Nanobody variants against an EthD domain-containing protein

The starting design is a nanobody (VHH) modelled against a helical stretch and a neighbouring strand of its target, an EthD domain-containing protein from Pseudomonadota.

Target: MAKLVVLYKKPSNPAAFDAHYASTHAPLAKKIPGLTRYEISTGPVSTPQGESPWHLVAILGFDSVDALKAGLGSPEGRAAAGDLANFAQAGAELLIFDTKDA

Starting nanobody: DVQLVESGGGLVQAGGSLRLSCAASGFTSDDDPMYWGRQAPGKGREWVSFINGDGSNIAYASSVKGRFTISRDNAKNTLYLQMNNLKPEDTALYYCAKEDWRGTLLKVSWGQGTQVTVSS

Folding the sequences together gives this model.
Amino acid sequence: MAKLVVLYKKPSNPAAFDAHYASTHAPLAKKIPGLTRYEISTGPVSTPQGESPWHLVAILGFDSVDALKAGLGSPEGRAAAGDLANFAQAGAELLIFDTKDA
Amino acid sequence: DVQLVESGGGLVQAGGSLRLSCAASGFTSDDDPMYWGRQAPGKGREWVSFINGDGSNIAYASSVKGRFTISRDNAKNTLYLQMNNLKPEDTALYYCAKEDWRGTLLKVSWGQGTQVTVSS
Repeated sequence: MAKLVVLYKKPSNPAAFDAHYASTHAPLAKKIPGLTRYEISTGPVSTPQGESPWHLVAILGFDSVDALKAGLGSPEGRAAAGDLANFAQAGAELLIFDTKDA
Repeated sequence: DVQLVESGGGLVQAGGSLRLSCAASGFTSDDDPMYWGRQAPGKGREWVSFINGDGSNIAYASSVKGRFTISRDNAKNTLYLQMNNLKPEDTALYYCAKEDWRGTLLKVSWGQGTQVTVSS
């Protein structure tokens, strides 16, 4: 099982970020082939010591890293990635990894 | 940061052709993907086409498949869009975009765009 974790940096206009994410970005991301799970943070993203530099964390699940790469490389995956320019101008960290039960 | 300047737009009759160019500077890697988008009057931005760094992975929106061809020349840091069989619904501000990867941090930059107007 593989995960894509997207850590979005705090934007200059958080309300505009949230509106676009909900109305446009999330619907685009839901179309990515092979997506098995899609979760986003609610409320502030914090650390044990207080604030974090992150506005929103998204976690996308796939059956494998190969399935994840195929999904991101699809027309739907490319449409979702391109949409970042519309709301995520401060940038995002993208992390990809396999998982197993510990 | 990445700077992107589009050119090649103009007025053309339906059925005509245009070739758009996008000059990029401030690249951190030739491997970074690039793409074209467009924004028609009164509409949001629409993704049009994608190309990865070495050109091995190319994709198109269904509305332009078979009519538009994306390419890049990494020696010139230039992205192209060949648009054939243009239709009035292709009228839009066309802008290029580039993924800028610094380790795991991704930023996506847009150019200011070039206007394409297709008359019937």

All structures and binding outcomes here are computed, not measured. Numbering is sequential along each chain, not by an antibody scheme.

The binder's CDR3 runs alongside the target strand, with T104 and L106 making backbone hydrogen bonds to target L94 and A92, respectively. On the helical side, binder W47 and F50 meet target R78, V108 rests against target L84 and A85, and R45 and W110 contact target N86. Each trial makes replacements in the parent, the best binder so far.

Trial 1. What happens with F50D in CDR2 and L105T in CDR3? Result: Computed binding goes down sharply. In the parent, F50 lies against target R78 and L105 against target K9, G91, A92 and E93. The variant cannot be placed reliably. Both new side chains offer less nonpolar surface, a plausible cause, but their effects cannot be separated.

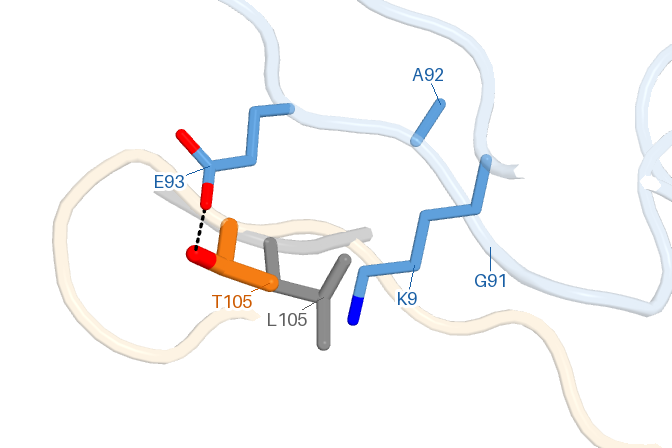
L105T beside target K9, G91, A92 and E93, with the old side chain gray, the new one orange and target residues blue. Throughout, dashed lines are the polar contacts of just the one model drawn; only those that persist from model to model count as bonds in the text.

Trial 2. How does N57D in CDR2 fare? Result: It is predicted to bind better and becomes the parent. Asparagine only grazes target G73 and R78, whereas the similarly sized, negatively charged aspartate forms a salt bridge with R78. This apparently outweighs the loss of backbone hydrogen bonds from T104 to target L94 and from L105 to target E93.

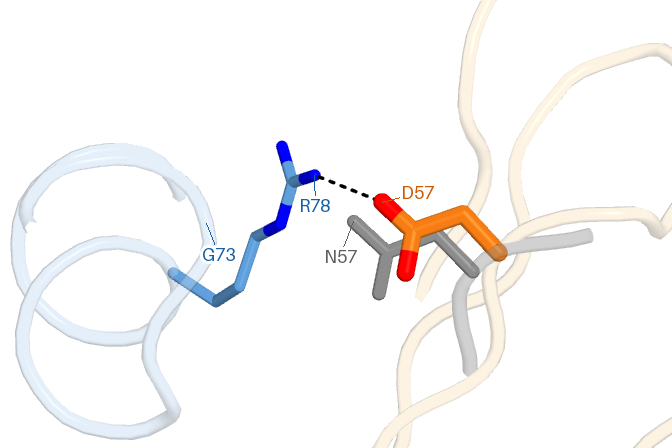
N57D with target G73 and R78.

Trial 3. What follows from D30S in CDR1 and V108M in CDR3? Result: Computed binding goes up greatly, and both replacements are carried forward. Position 30 has no lasting target contact before or after. M108 keeps valine's contacts with target L84 and A85 and also reaches G82. The longer, flexible side chain may fit this helical surface more fully, though a contribution from D30S cannot be excluded.

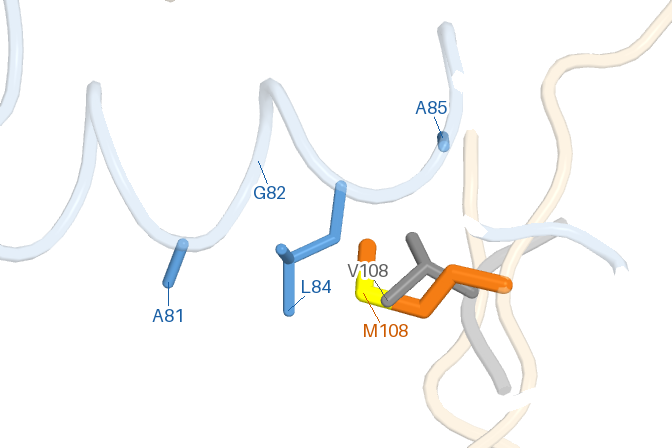
V108M with target A81, G82, L84 and A85.

Trial 4. How do the CDR3 replacements T104V and L105E compare with the parent? Result: They rank far lower, with no dependable binding arrangement. Valine lacks the hydroxyl with which T104 can hydrogen-bond to target E93, and glutamate brings negative charge to where L105 touches that same acidic residue. Either could be responsible.

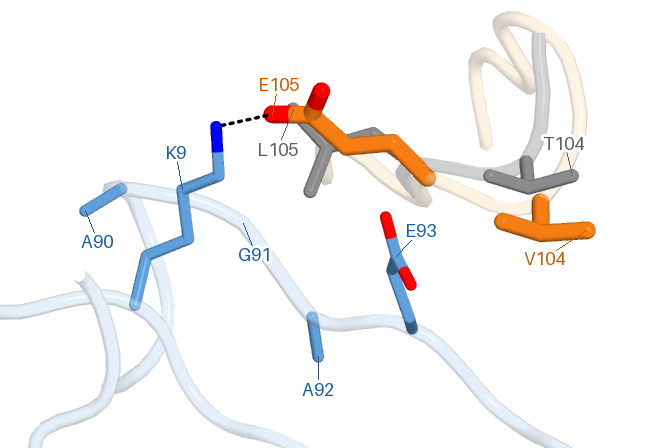
T104V and L105E with target K9 and A90 through E93.

Trial 5. What if T104V is paired with D57G? Result: The pair is predicted to be very damaging, and its placement is uncertain. Glycine cannot form the salt bridge to target R78, and valine offers target E93 no side-chain hydrogen bond. Giving up polar contacts on both helix and strand may explain the drop.

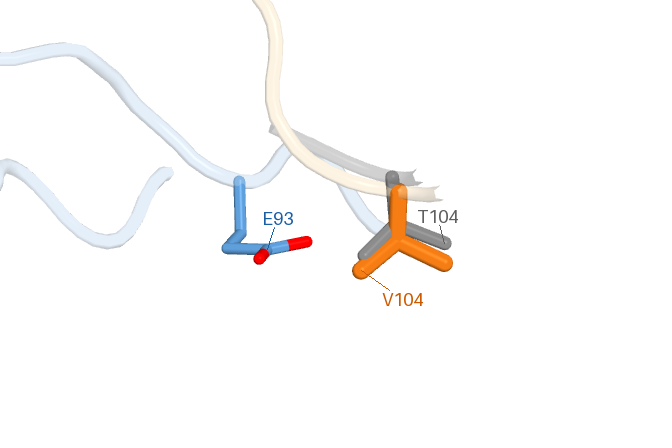
T104V near target E93, with the variant laid onto the parent's pose.

Trial 6. What does M108K do alone? Result: The variant is predicted to bind much worse and has no reliable docked position. Lysine is long and flexible like methionine, but charged. The patch that M108 covers, target G82, L84 and A85, has no countercharge, so burying lysine there is probably costly.

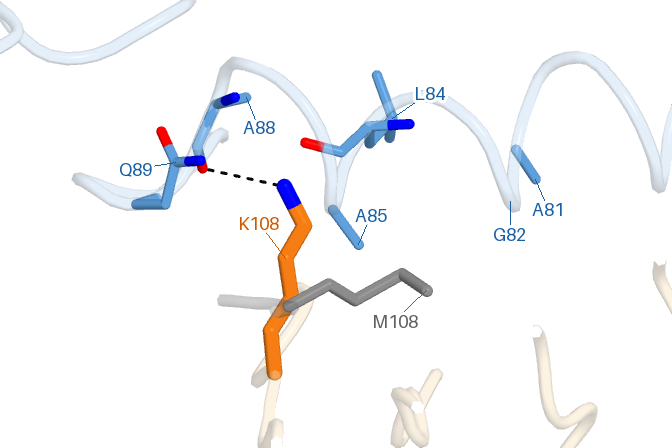
M108K with target residues including G82, L84 and A85.

Trial 7. Where does K107R with M108F, both in CDR3, rank? Result: It ranks far lower. R107 trades lysine's contact with target A90 for a hydrogen bond to the target Q89 backbone. F108 still touches target L84 and A85 but misses G82. At target N86, binder Y95 gains a hydrogen bond while binder W110 loses its packing. The rigid ring may shift the interface, but neither replacement is isolated here.

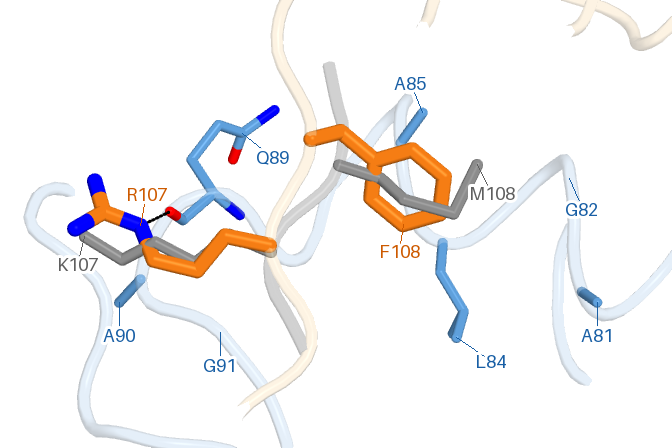
K107R and M108F with target residues including G82, L84, A85, Q89 and A90.

Trial 8. What is the effect of F50E? Result: Computed binding falls steeply, leaving the complex poorly defined. Although glutamate could in principle pair with target R78, this position seems to need the broad ring that F50 lays against the arginine.

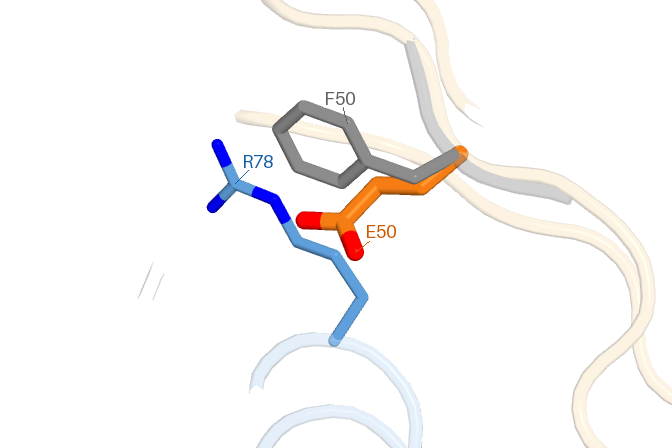
F50E near target R78, with the variant superimposed on the parent's pose.

Trial 9. How do F50Q and L105F fare together? Result: They are predicted to bind much worse. Glutamine removes the ring beside target R78, while phenylalanine adds bulk where leucine fits against target K9 and G91 through E93. Without a trustworthy model of the complex, the contacts cannot show which matters more.

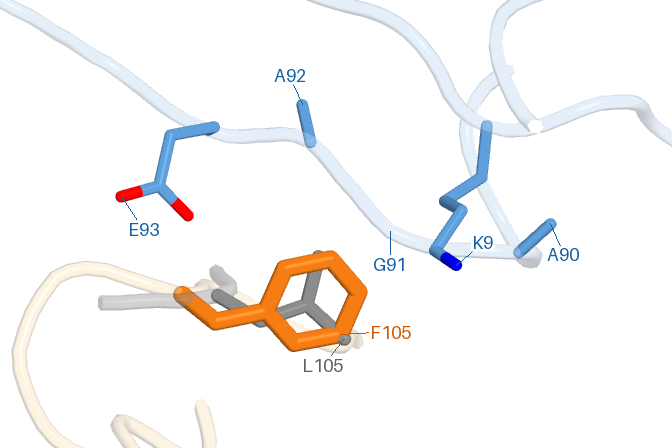
L105F with target K9 and A90 through E93.

Trial 10. What comes of L106Y and M108F in CDR3? Result: The variant ranks far below the parent, its position unresolved. L106 pairs its backbone with target A92 and leans on target L94, while M108 covers the adjacent helix. Two aromatic rings may crowd this space.

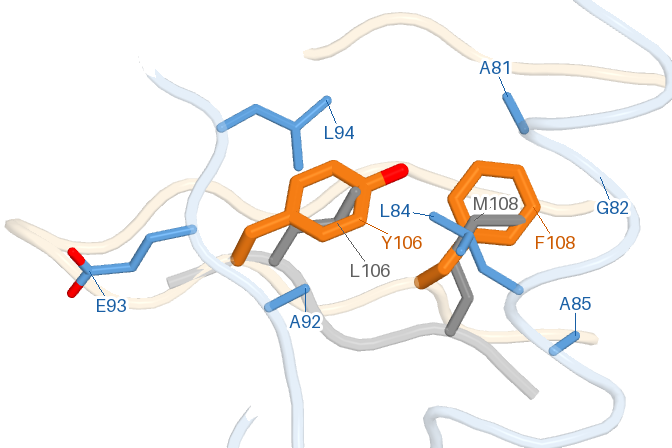
L106Y and M108F with target residues including G82, L84, A85, A92 and L94.

Trial 11. What if L106Y comes with D57Y? Result: This is predicted to be highly damaging, and no clear binding mode emerges. Y57 lacks the charge for a salt bridge with target R78, and Y106 is bulkier than the leucine beside target L94. Either change could account for the loss.

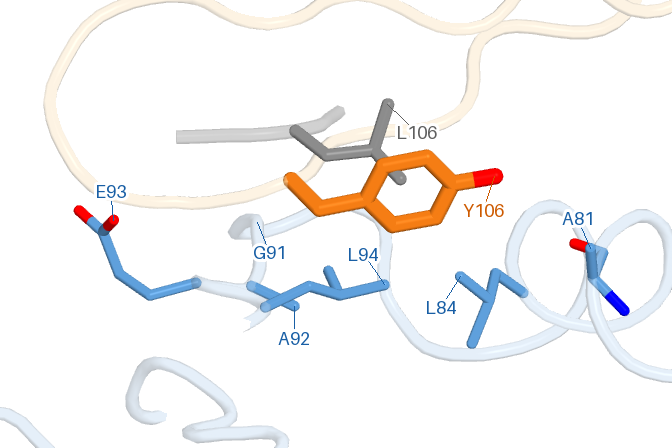
L106Y near target L84, A92 and L94, with the variant laid onto the parent's pose.

Trial 12. How does the design respond to F50P plus W101M in CDR3? Result: Computed binding drops a long way, with no credible placement. W101 only brushes target L94 in the parent. Proline, which removes the ring against target R78 and may distort the binder's backbone, is the likelier cause, though it is not tested alone.

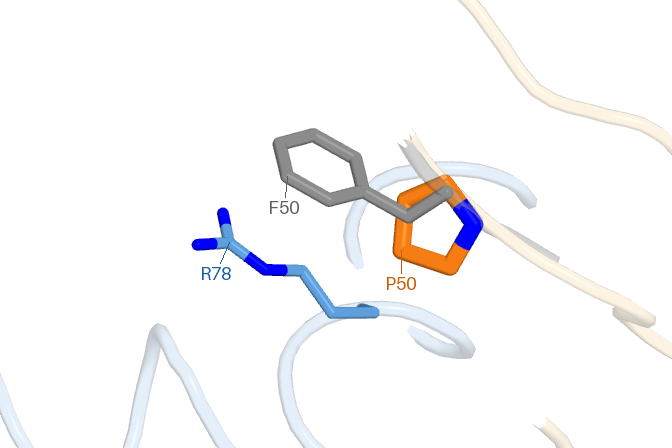
F50P near target R78, with the variant overlaid on the parent's pose.

Trial 13. What do I58T in CDR2 and K107R do? Result: The pair is predicted to be advantageous, and both enter the parent. Neither residue at 58 steadily contacts the target. R107 keeps the contact with target A90 and adds G91. Wider coverage of that loop may help, but the gain belongs to the pair. It also points suspicion toward M108F in trial 7.

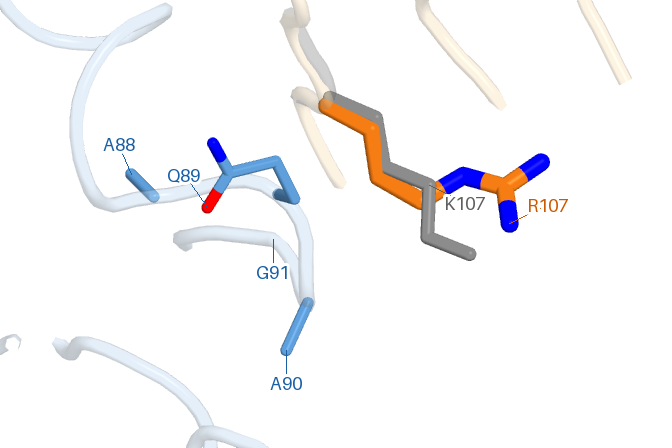
K107R with target A88, Q89, A90 and G91.

Trial 14. Where does D57P rank? Result: It ranks lower than the parent. The salt bridge with target R78 disappears, and proline makes no lasting contact in its place. Together with trial 2, this suggests that the charge pair is useful.

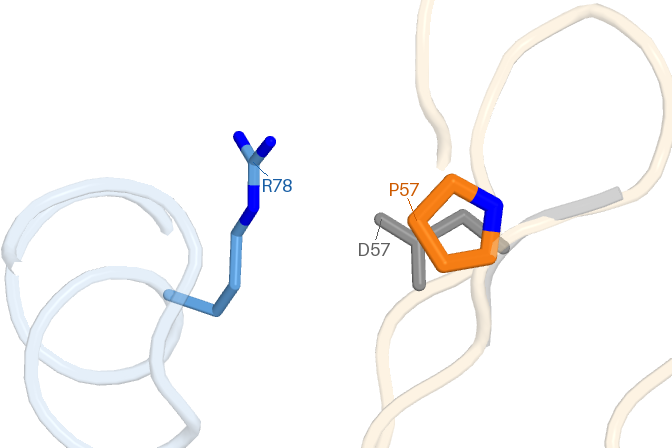
D57P with target R78.

Trial 15. What happens when F50E accompanies L106V? Result: The variant is predicted to bind far worse and cannot be positioned with confidence. The shorter valine might reach target L94 less well, but F50E alone causes a large drop in trial 8, so little can be concluded about L106V.

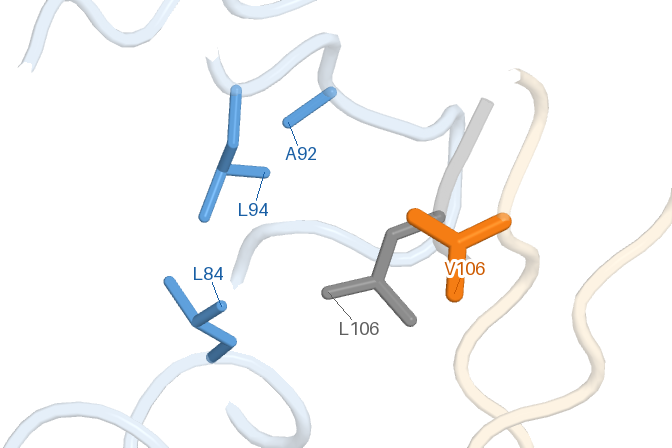
L106V near target L84, A92 and L94, with the variant laid onto the parent's pose.

Trial 16. How does M108H fare? Result: Computed binding goes down heavily, and the binding geometry is uncertain. Histidine is more polar and rigid than methionine, and probably suits the nonpolar surface of target G82, L84 and A85 poorly.

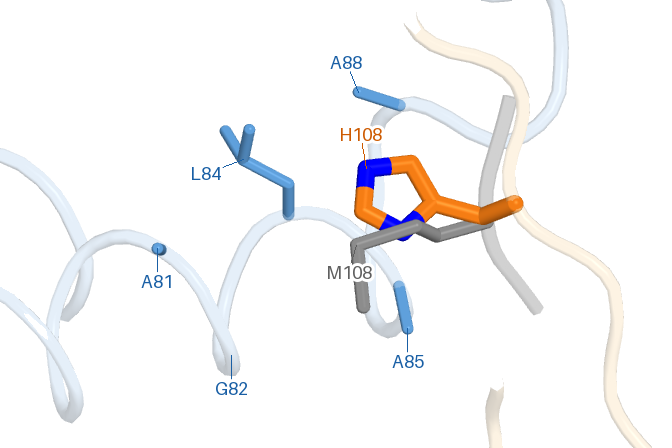
M108H with target A81, G82, L84, A85 and A88.

Trial 17. What does F50Q do by itself? Result: It ranks much lower, with no well-defined complex. Since neutral glutamine fares badly just as glutamate does, the problem is probably loss of the ring against target R78 rather than added charge.

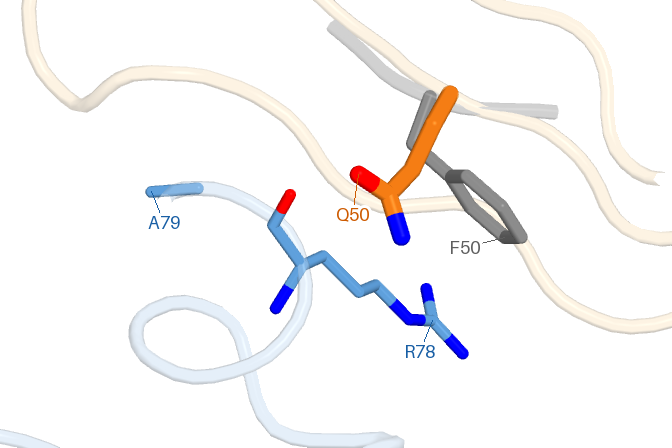
F50Q with target R78 and A79.

Trial 18. What is the outcome of L105Y with M108F? Result: The combination is predicted to be strongly damaging. Y105 retains leucine's contacts and adds a hydrogen bond to the target A90 backbone, but F108 again misses target G82. Binder R45 also loses its hydrogen bond to target N86, W47 its contact with target R78, and R107 its contact with target A90. The added bulk may unsettle the wider interface.

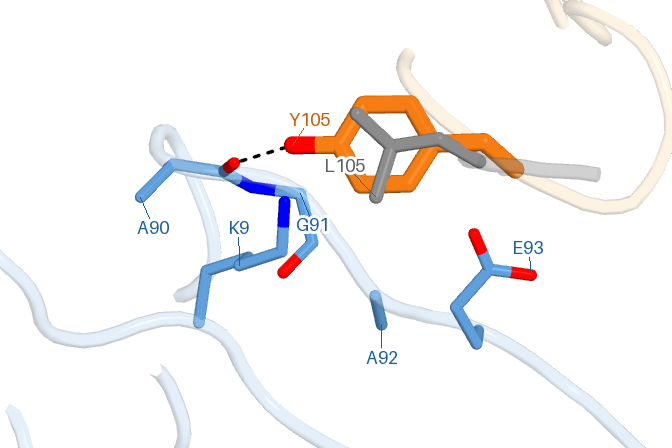
L105Y with target K9 and A90 through E93.

Trial 19. How does L105N compare with the parent? Result: It is predicted to bind worse. Asparagine hydrogen-bonds to the target A92 backbone but gives up leucine's packing against target K9 and G91 through E93, and binder R107 loses contact with target A90 and G91. The new bond apparently does not repay those losses.

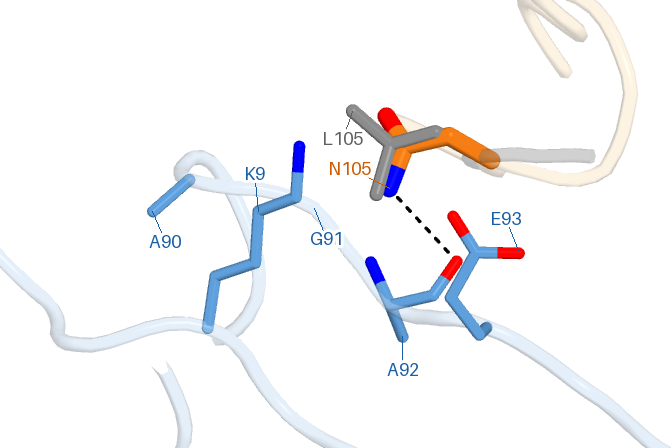
L105N with target K9 and A90 through E93.

The best design overall comes from trial 13. It carries D30S, N57D, I58T, K107R and V108M, has a confidently modelled interface, and is predicted to bind far better than the start.

Final nanobody: DVQLVESGGGLVQAGGSLRLSCAASGFTSSDDPMYWGRQAPGKGREWVSFINGDGSDTAYASSVKGRFTISRDNAKNTLYLQMNNLKPEDTALYYCAKEDWRGTLLRMSWGQGTQVTVSS

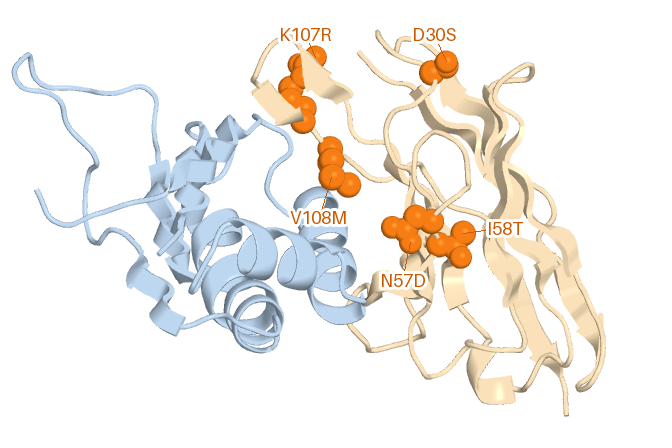
The final complex, with the target pale blue, the binder pale orange and side chains that differ from the start as orange spheres.

The predictions favor a binder that surrounds target R78 with aromatic rings at 47 and 50 and an aspartate at 57. They favor flexible, nonpolar methionine at 108 against target G82, L84 and A85, with binder R45 and W110 holding target N86. Along the target's strand and loop, the best design uses T104 to hydrogen-bond with target E93, leucines at 105 and 106 for packing and backbone pairing, and R107 over target A90 and G91, although positions 104, 106 and 107 are never varied alone.

The predictions disfavor polar or acidic residues at 50, lysine or histidine at 108, asparagine at 105 and loss of the charge at 57. Aromatic rings at 105 or 106 and phenylalanine at 108 also look best avoided, though that evidence comes only from paired replacements.